Engineer: The site on this target, a STAS domain-containing protein from Pseudomonadota, is a largely helical surface where greasy side chains lie among charged ones. A nanobody has to cover the former without stranding the latter away from water.

The target sequence is: MIEREGNLLYVSGALTMETVAALRDLDVSVDETSALVIDLAKVETVDSAAVGLLLAWLRQAQERGMTLSYTNLPSNLVSLAQMYGVAELLPV

The starting nanobody is: QLQLVESGGGLVQAGGSMRLSCAASGTDSLGIMGWHRQAPGKQRELVAKIFGGRTSYDDSVKGRFTISRDNTKNTVYLQMNSLKVEDTAVYYCAAISLDDFDGTYWGQGTQVTVSS

Backbone model:
């Protein structure tokens, strides 16, 4: 589930192969906001699809000319990103 | 299905330069691309990765190697400068699709030999 408060997006629940398809398109209002912060503190369940989603959102933000960053990444998500060798590619 | 074809390898003198190319074919949704290398008697190791303008390099090649990507040709390049004998290896192009993140796609590899 995603809840927006200004330039902050709060993500909760599961980011798995079963759930990420509905979240794939970053639905951000087209306005003057040039920076987006995605808070992952309440994400509890992840698999490799979660890492793919974060990279897909980064690509979409760049295509729209937006700066995107991630905060409060759960340790299991960080471990997956490190395992795939892509942790350095995420904007934290 | 994603397919990767490397080119540009060969023999070069130490201190010289070489540019590797990797052409990708498949879906338009190319993910993370990069280069790995395997020297004789050693494990395959990461050299460089690129995604969305962000890059990552192994410490042994920083300042000497540059990875770049041409999205219009679905091609990734590795510019290798100030080559050393220890850079001698088979260089493999690698890609990960954002749709299937559990699998890495590999090219056949291209030999780079740096002579003193």
């Amino acid at each position: 589930m995603i809840e927006r408060e200004g330039n902050l997006l709060y993500v909760s629940g599961a980011l798995t192969m079963e759930t990420v398809a509905a979240l794939r398109d970053l639905d951000v209002s087209v306005d003057e906001t040039s920076a987006l912060v995605i808070d992952l503190a309440k994400v509890e369940t992840v698999d490799s699809a979660a890492v793919g989603l974060l990279l897909a959102w980064l690509r979409q933000a760049q295509e729209r000319g937006m700066t995107l960053s991630y905060t409060n990444l759960p340790s299991n998500l960080v471990s997956l990103a490190q395992m795939y060798g892509v942790a350095e590619l995420l904007p934290v | 299905q994603l397919q990767l074809v490397e080119s540009g390898g060969g023999l070069v003198q130490a201190g010289g330069s070489m540019r590797l190319s990797c052409a990708a074919s498949g879906t338009d949704s190319l993910g993370i691309m990069g280069w790995h290398r395997q020297a004789p008697g050693k494990q395959r190791e990461l050299v460089a990765k690129i995604f969305g303008g962000r890059t990552s390099y192994d410490d042994s090649v920083k300042g000497r190697f540059t990875i770049s990507r041409d999205n219009t040709k679905n091609t990734v390049y590795l510019q290798m400068n100030s080559l050393k004998v220890e850079d001698t290896a088979v260089y493999y192009c690698a890609a990960i699709s954002l749709d299937d993140f559990d699998g890495t796609y590999w090219g056949q590899g291209t030999q780079v030999t740096v002579s003193s």

Analyst: Every structure and every effect on binding here is computed, not measured. Numbering runs sequentially along each chain and follows no antibody scheme.

Engineer: What happens with G52T and R54I, both in the binder's CDR2?

Analyst: The starting design has no reliable placement on the target, so its contacts are unknown. This candidate ranks about the same and is just as uncertainly placed. The start remains the running best.

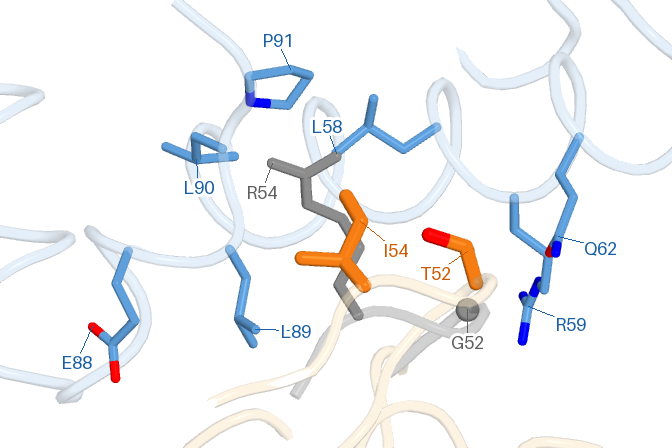
G52T and R54I, with old side chains gray, new ones orange, and target residues including Arg59, Gln62 and Leu89 blue. Throughout, dashed lines are the polar contacts of just the one model drawn; a bond that most other predictions lack is treated as absent in the text.

Engineer: And R54V together with F101Q in CDR3?

Analyst: That pair ranks lower. Losing an aromatic ring could cost hydrophobic surface, but with no dependable pose, neither replacement can be blamed.

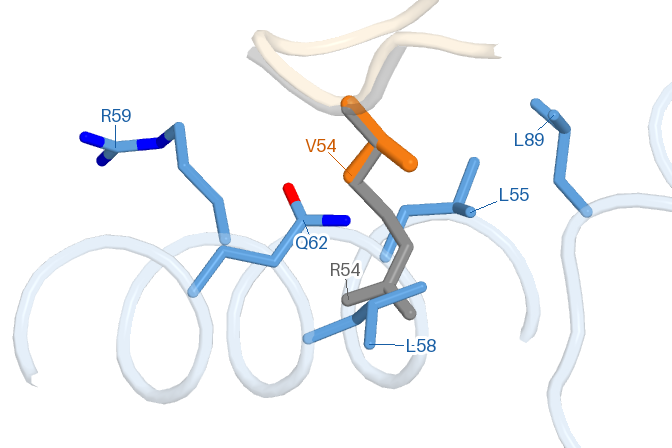
R54V near target Leu58, Gln62 and Leu89, with the old binder laid onto the new pose.

Engineer: Suppose R54I comes with L98D in CDR3?

Analyst: It is expected to hurt. The pair makes the binder more negative, but the complex stays too uncertain to supply an explanation.

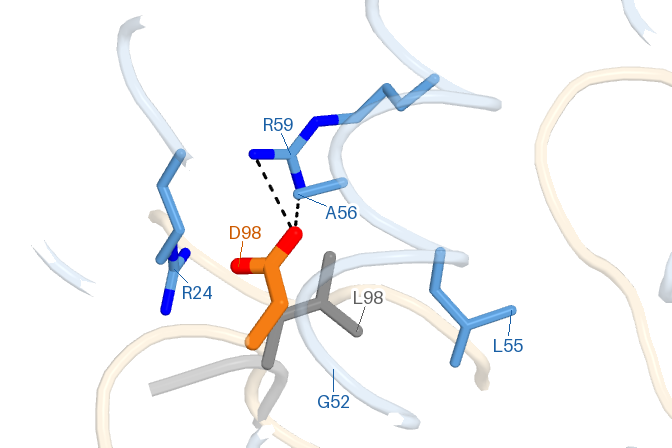
L98D beside target Arg24, Leu55, Ala56 and Arg59.

Engineer: What about D102E, which lengthens a CDR3 acid?

Analyst: It is predicted to be tolerated, with no gain. The charge is preserved, and the placement remains unresolved.

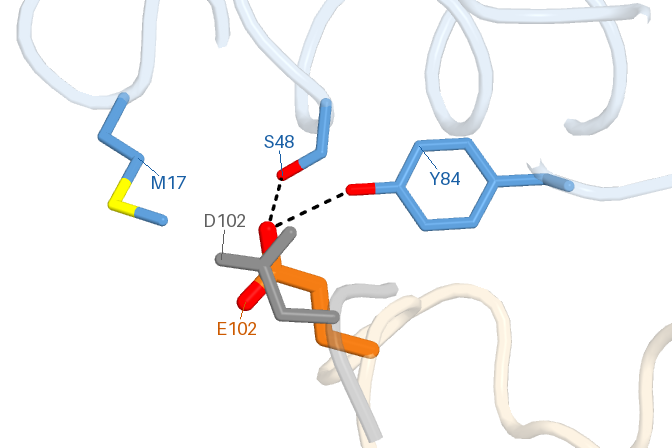
D102E with target Met17, Ser48 and Tyr84.

Engineer: How do L30A and I32F fare in CDR1?

Analyst: The modelled interaction gets weaker. One side chain shrinks and the other grows, with no trustworthy contacts to show which matters.

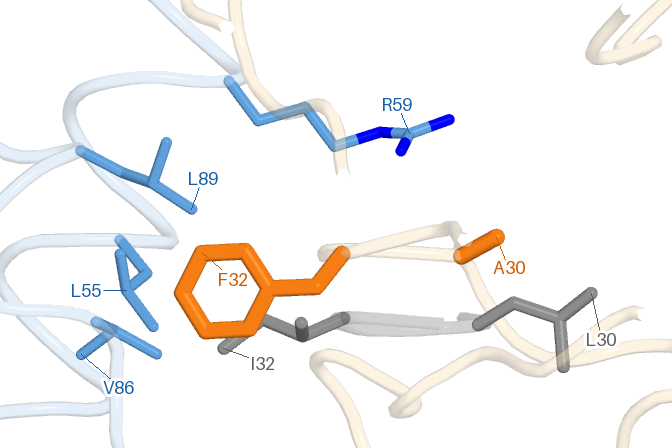
L30A and I32F near target Leu55, Arg59, Val86 and Leu89.

Engineer: What if two glycines take charges, G52D in CDR2 and G103K in CDR3?

Analyst: This candidate ranks higher and becomes the running best. The binder now has a credible pose, in which its Asp52 forms a salt bridge with target Arg59, while its Lys103 makes no consistent contact. The charge pair is the likelier cause, although neither replacement is isolated.

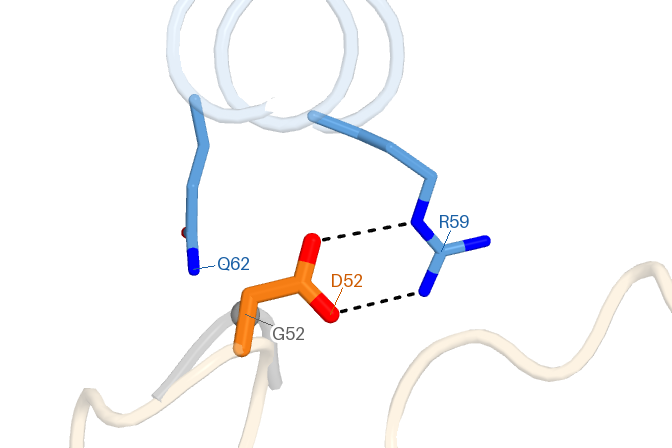
G52D beside target Arg59 and Gln62.

Engineer: Binder Ser56, in CDR2, hydrogen-bonds to target Glu88. What does S56Y do?

Analyst: The ranking hardly moves, so it is not kept. Tyr56 rests against Glu88, binder Lys49 trades its hydrogen bond to the target's Tyr84 backbone for a salt bridge with Glu88, and binder Asp52 gains a backbone hydrogen bond to target Gln62. Binder Ile32 leaves target Val86, so gains and losses may cancel.

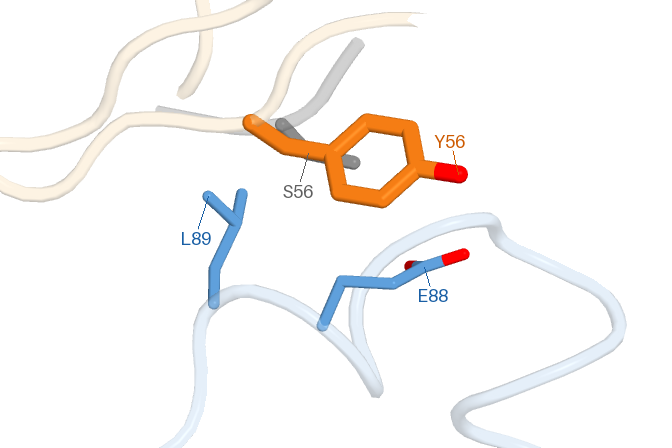
S56Y with target Glu88 and Leu89.

Engineer: In CDR2, Lys49 bonds to the target's Tyr84 backbone, and Phe51 lies against target Leu55, Leu58 and Arg59. What of K49Y with F51Y?

Analyst: It ranks far worse, and the pose becomes unreliable. A ring at 49 may not fit where a flexible amine did, or a hydroxyl at 51 may be costly to bury among leucines.

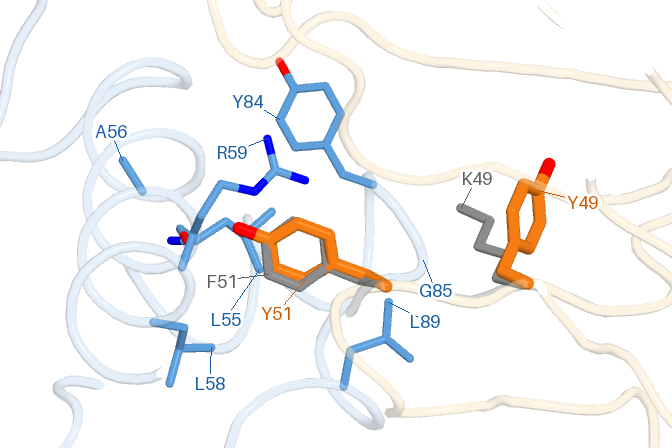
K49Y and F51Y laid onto the earlier pose, near target Leu55, Leu58, Arg59 and Tyr84.

Engineer: Binder Leu98 covers target Leu55 and Ala56. How does L98D do alongside S56F, which removes the serine bonded to target Glu88?

Analyst: The combination is predicted to be damaging, and no clear placement survives. A carboxylate plausibly suits that nonpolar patch poorly. Both candidates containing L98D rank lower, though each has another replacement too.

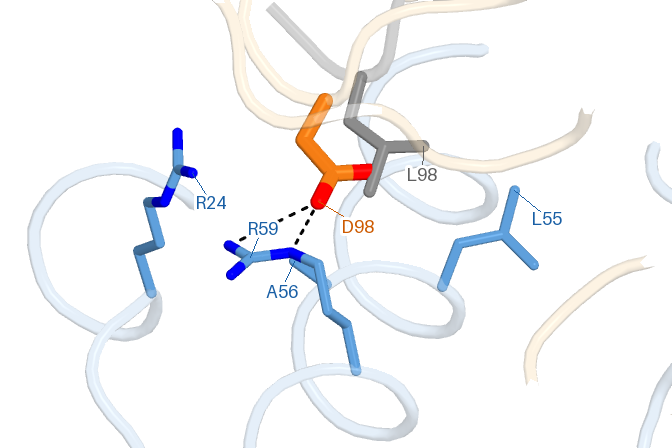
L98D among target Arg24, Leu55, Ala56 and Arg59.

Engineer: Gly31 in CDR1 only grazes target Arg59. What comes of G31I?

Analyst: It ranks lower. Ile31 finds no lasting partner. Binder Leu30 and Asp52 now lean on Arg59, but Leu30 loses its backbone hydrogen bond to it, and binder Ile32 and Phe51 lose target Leu55 and Leu58, respectively. The added bulk probably displaces the loop.

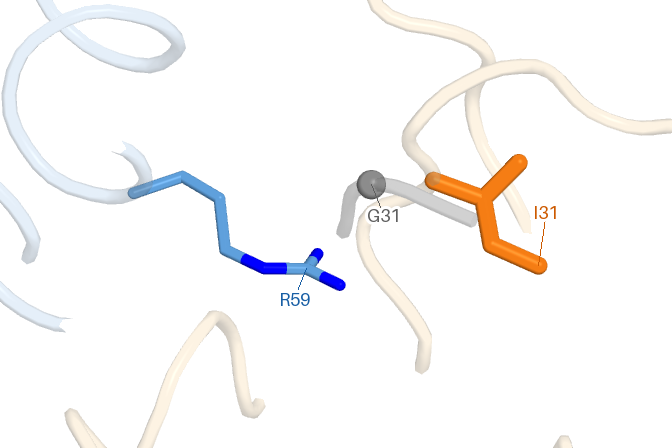
G31I beside target Arg59.

Engineer: Tyr57 in CDR2 has no regular target contact, and Asp99 in CDR3 forms a salt bridge with target Arg24. What about Y57R with D99N?

Analyst: The modelled interaction is essentially unchanged, and the running best stays. Arg57 engages nothing consistently and Asn99 only brushes Arg24, suggesting that this salt bridge contributes little.

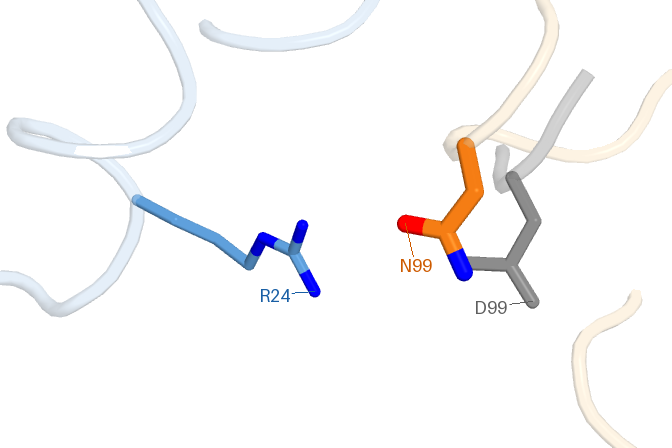
D99N beside target Arg24.

Engineer: What if S56Y is paired with L98M, changing the residues that meet target Glu88 and the Leu55 and Ala56 patch?

Analyst: The modelled interaction gets stronger, and both are carried forward. Met98 covers the same patch and Tyr56 lies against Glu88. Binder Lys49 again switches to Glu88, and binder Asp52 again bonds to target Gln62. Since S56Y alone is neutral, flexible methionine probably supplies the gain, perhaps with help from the tyrosine.

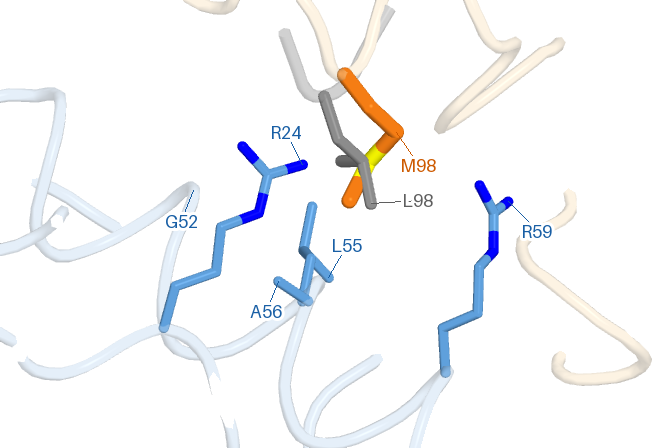
L98M with target Gly52, Leu55, Ala56 and Arg59.

Engineer: Binder Ile32 nestles against target Leu55, Val86 and Leu89, and binder Asp102 hydrogen-bonds to target Ser48. How does I32F with D102E rank?

Analyst: Far lower, and without a dependable pose. Crowding by phenylalanine is the likelier reason, because I32F also appears in an earlier losing pair and D102E alone is neutral. Those comparisons, however, involve a poorly placed binder.

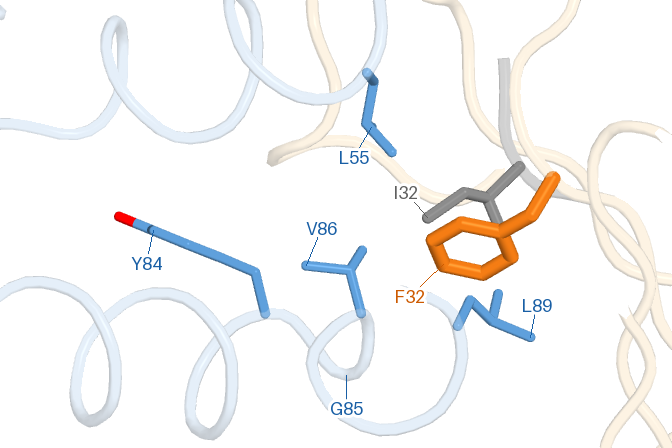
I32F among target Leu55, Val86 and Leu89.

Engineer: Ile96 in CDR3 just reaches target Tyr84. What does I96S do?

Analyst: It is predicted to be advantageous and joins the running best. Ser96 has no steady partner, but binder Met98, Phe101 and Asp102 gain packing against target Arg59, Ser48 and Tyr84, respectively, while binder Ile32 and Phe101 give up target Leu55. A smaller side chain may let CDR3 settle differently.

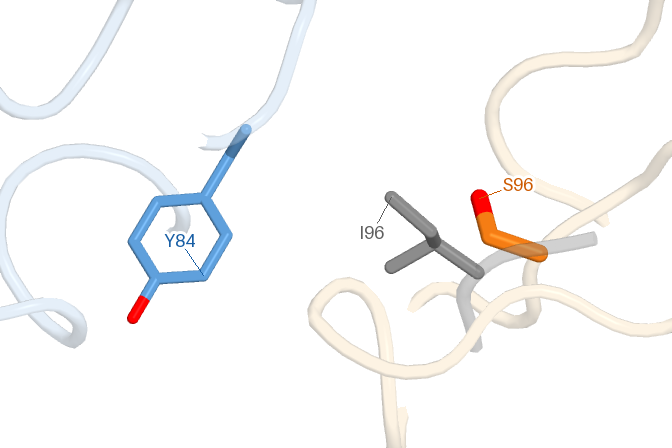
I96S beside target Tyr84.

Engineer: Ser29 in CDR1 hydrogen-bonds to target Arg59, and binder Tyr56 rests on target Glu88. What about S29Y with Y56N?

Analyst: The pair is expected to hurt. Tyr29 only skims target Arg24 and Arg59, Asn56 still meets Glu88, and binder Met98 loses Arg59. A looser hold on that arginine may be responsible, though the smaller residue at 56 could contribute.

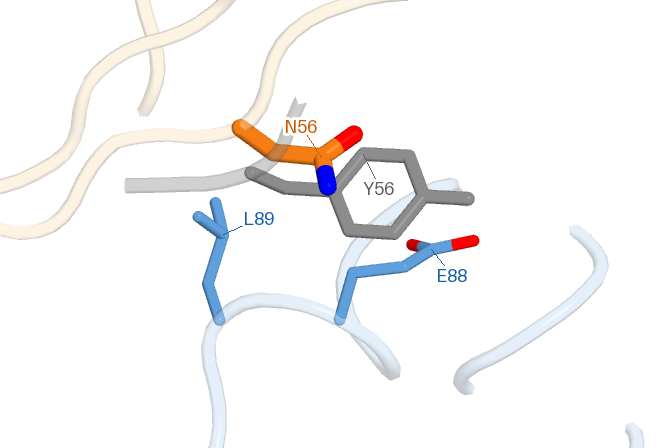
Y56N with target Glu88 and Leu89.

Engineer: Binder Leu30 bonds through its backbone to target Arg59, and binder Arg54 lies along target Leu89 and Pro91. What follows from L30W and R54E?

Analyst: The modelled interaction gets much weaker, and the placement turns uncertain. Tryptophan might distort CDR1, while glutamate offers a shorter nonpolar stem and brings negative charge toward the region of target Glu88. Their effects cannot be separated.

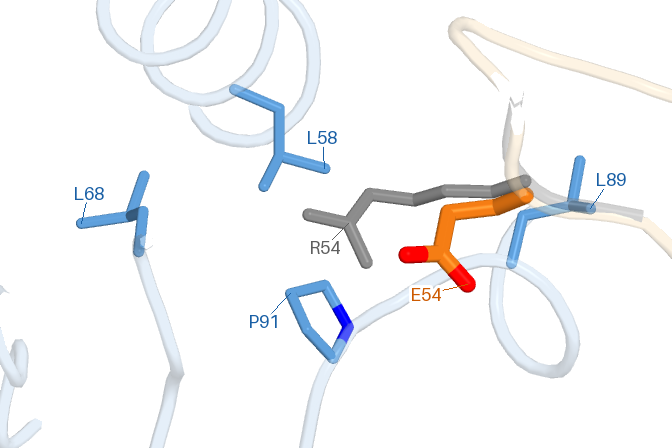
R54E laid onto the earlier pose, near target Leu58, Leu68, Leu89 and Pro91.

Engineer: And D52Y, at the binder acid that pairs with target Arg59?

Analyst: It ranks worse. Tyr52 lies against target Arg59 and Gln62, and binder Arg54 gains hydrogen bonds to the backbone of target Leu89 and Leu90. Yet Arg59 loses the salt bridge and its contacts with binder Leu30 and Met98. Even relief from the like charge of binder Arg69 apparently cannot compensate, which supports a role for the acid.

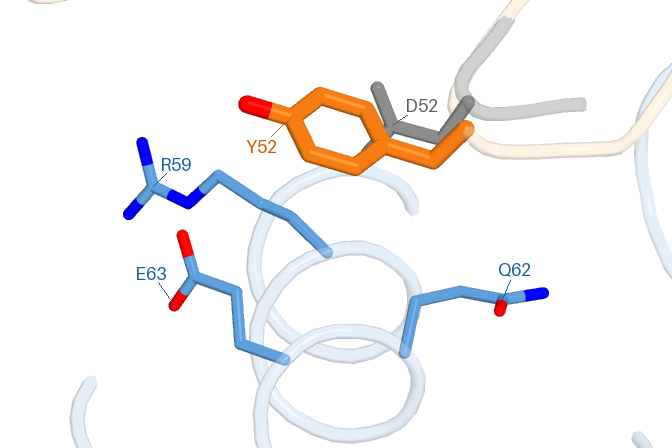
D52Y beside target Arg59, Gln62 and Glu63.

Engineer: Binder Arg54 covers target Leu89 and Pro91, and binder Met98 spans target Leu55, Ala56 and Arg59. What about R54S with M98L?

Analyst: It is predicted to be severely damaging. Ser54 keeps only Leu89, and Leu98 only Leu55. Binder Ile32 and Asp52 gain packing on target Leu55 and Gln62, but lost reach at one or both replaced positions probably outweighs that.

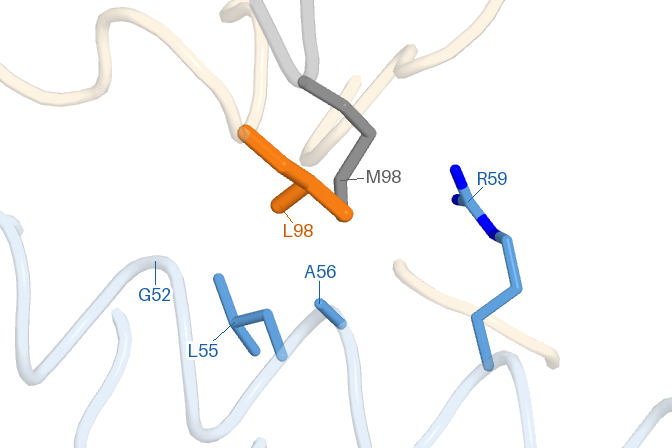
M98L with target Gly52, Leu55, Ala56 and Arg59.

Engineer: Which design is best overall?

Analyst: The one carrying G52D, S56Y, I96S, L98M and G103K. It ranks far above the start, and its interface is confidently predicted.

Its sequence is: QLQLVESGGGLVQAGGSMRLSCAASGTDSLGIMGWHRQAPGKQRELVAKIFDGRTYYDDSVKGRFTISRDNTKNTVYLQMNSLKVEDTAVYYCAASSMDDFDKTYWGQGTQVTVSS

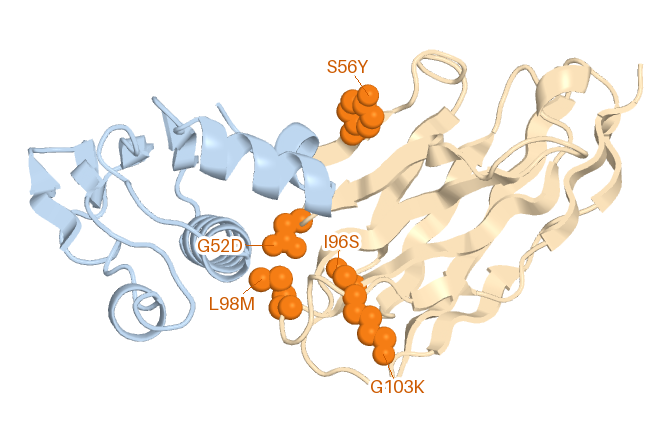
The whole final complex, with the target pale blue, the binder pale orange, and side chains that differ from the start as orange spheres.

Engineer: So what does this target want from a binder?

Analyst: The predictions favor surrounding target Arg59 with an acid at binder position 52 and hydrogen bonds from Ser29 and the Leu30 backbone. They also favor nonpolar cover: binder Phe51 and Met98 around target Leu55, binder Ile32 on target Val86 and Leu89, and binder Phe101 on target Ser48, Val51, Gly52 and Tyr84. The binder's long Arg54 reaches target Leu89 and Pro91, while its Lys49 pairs with target Glu88, flanked by binder Tyr56.

Small residues are preferred at binder positions 31 and 96, where glycine and serine each outrank isoleucine. Less certainly, since the evidence comes from paired replacements, the predictions argue against an acid at 98, large rings at 30 or 32, tyrosines at 49 and 51, and a shorter side chain at 54.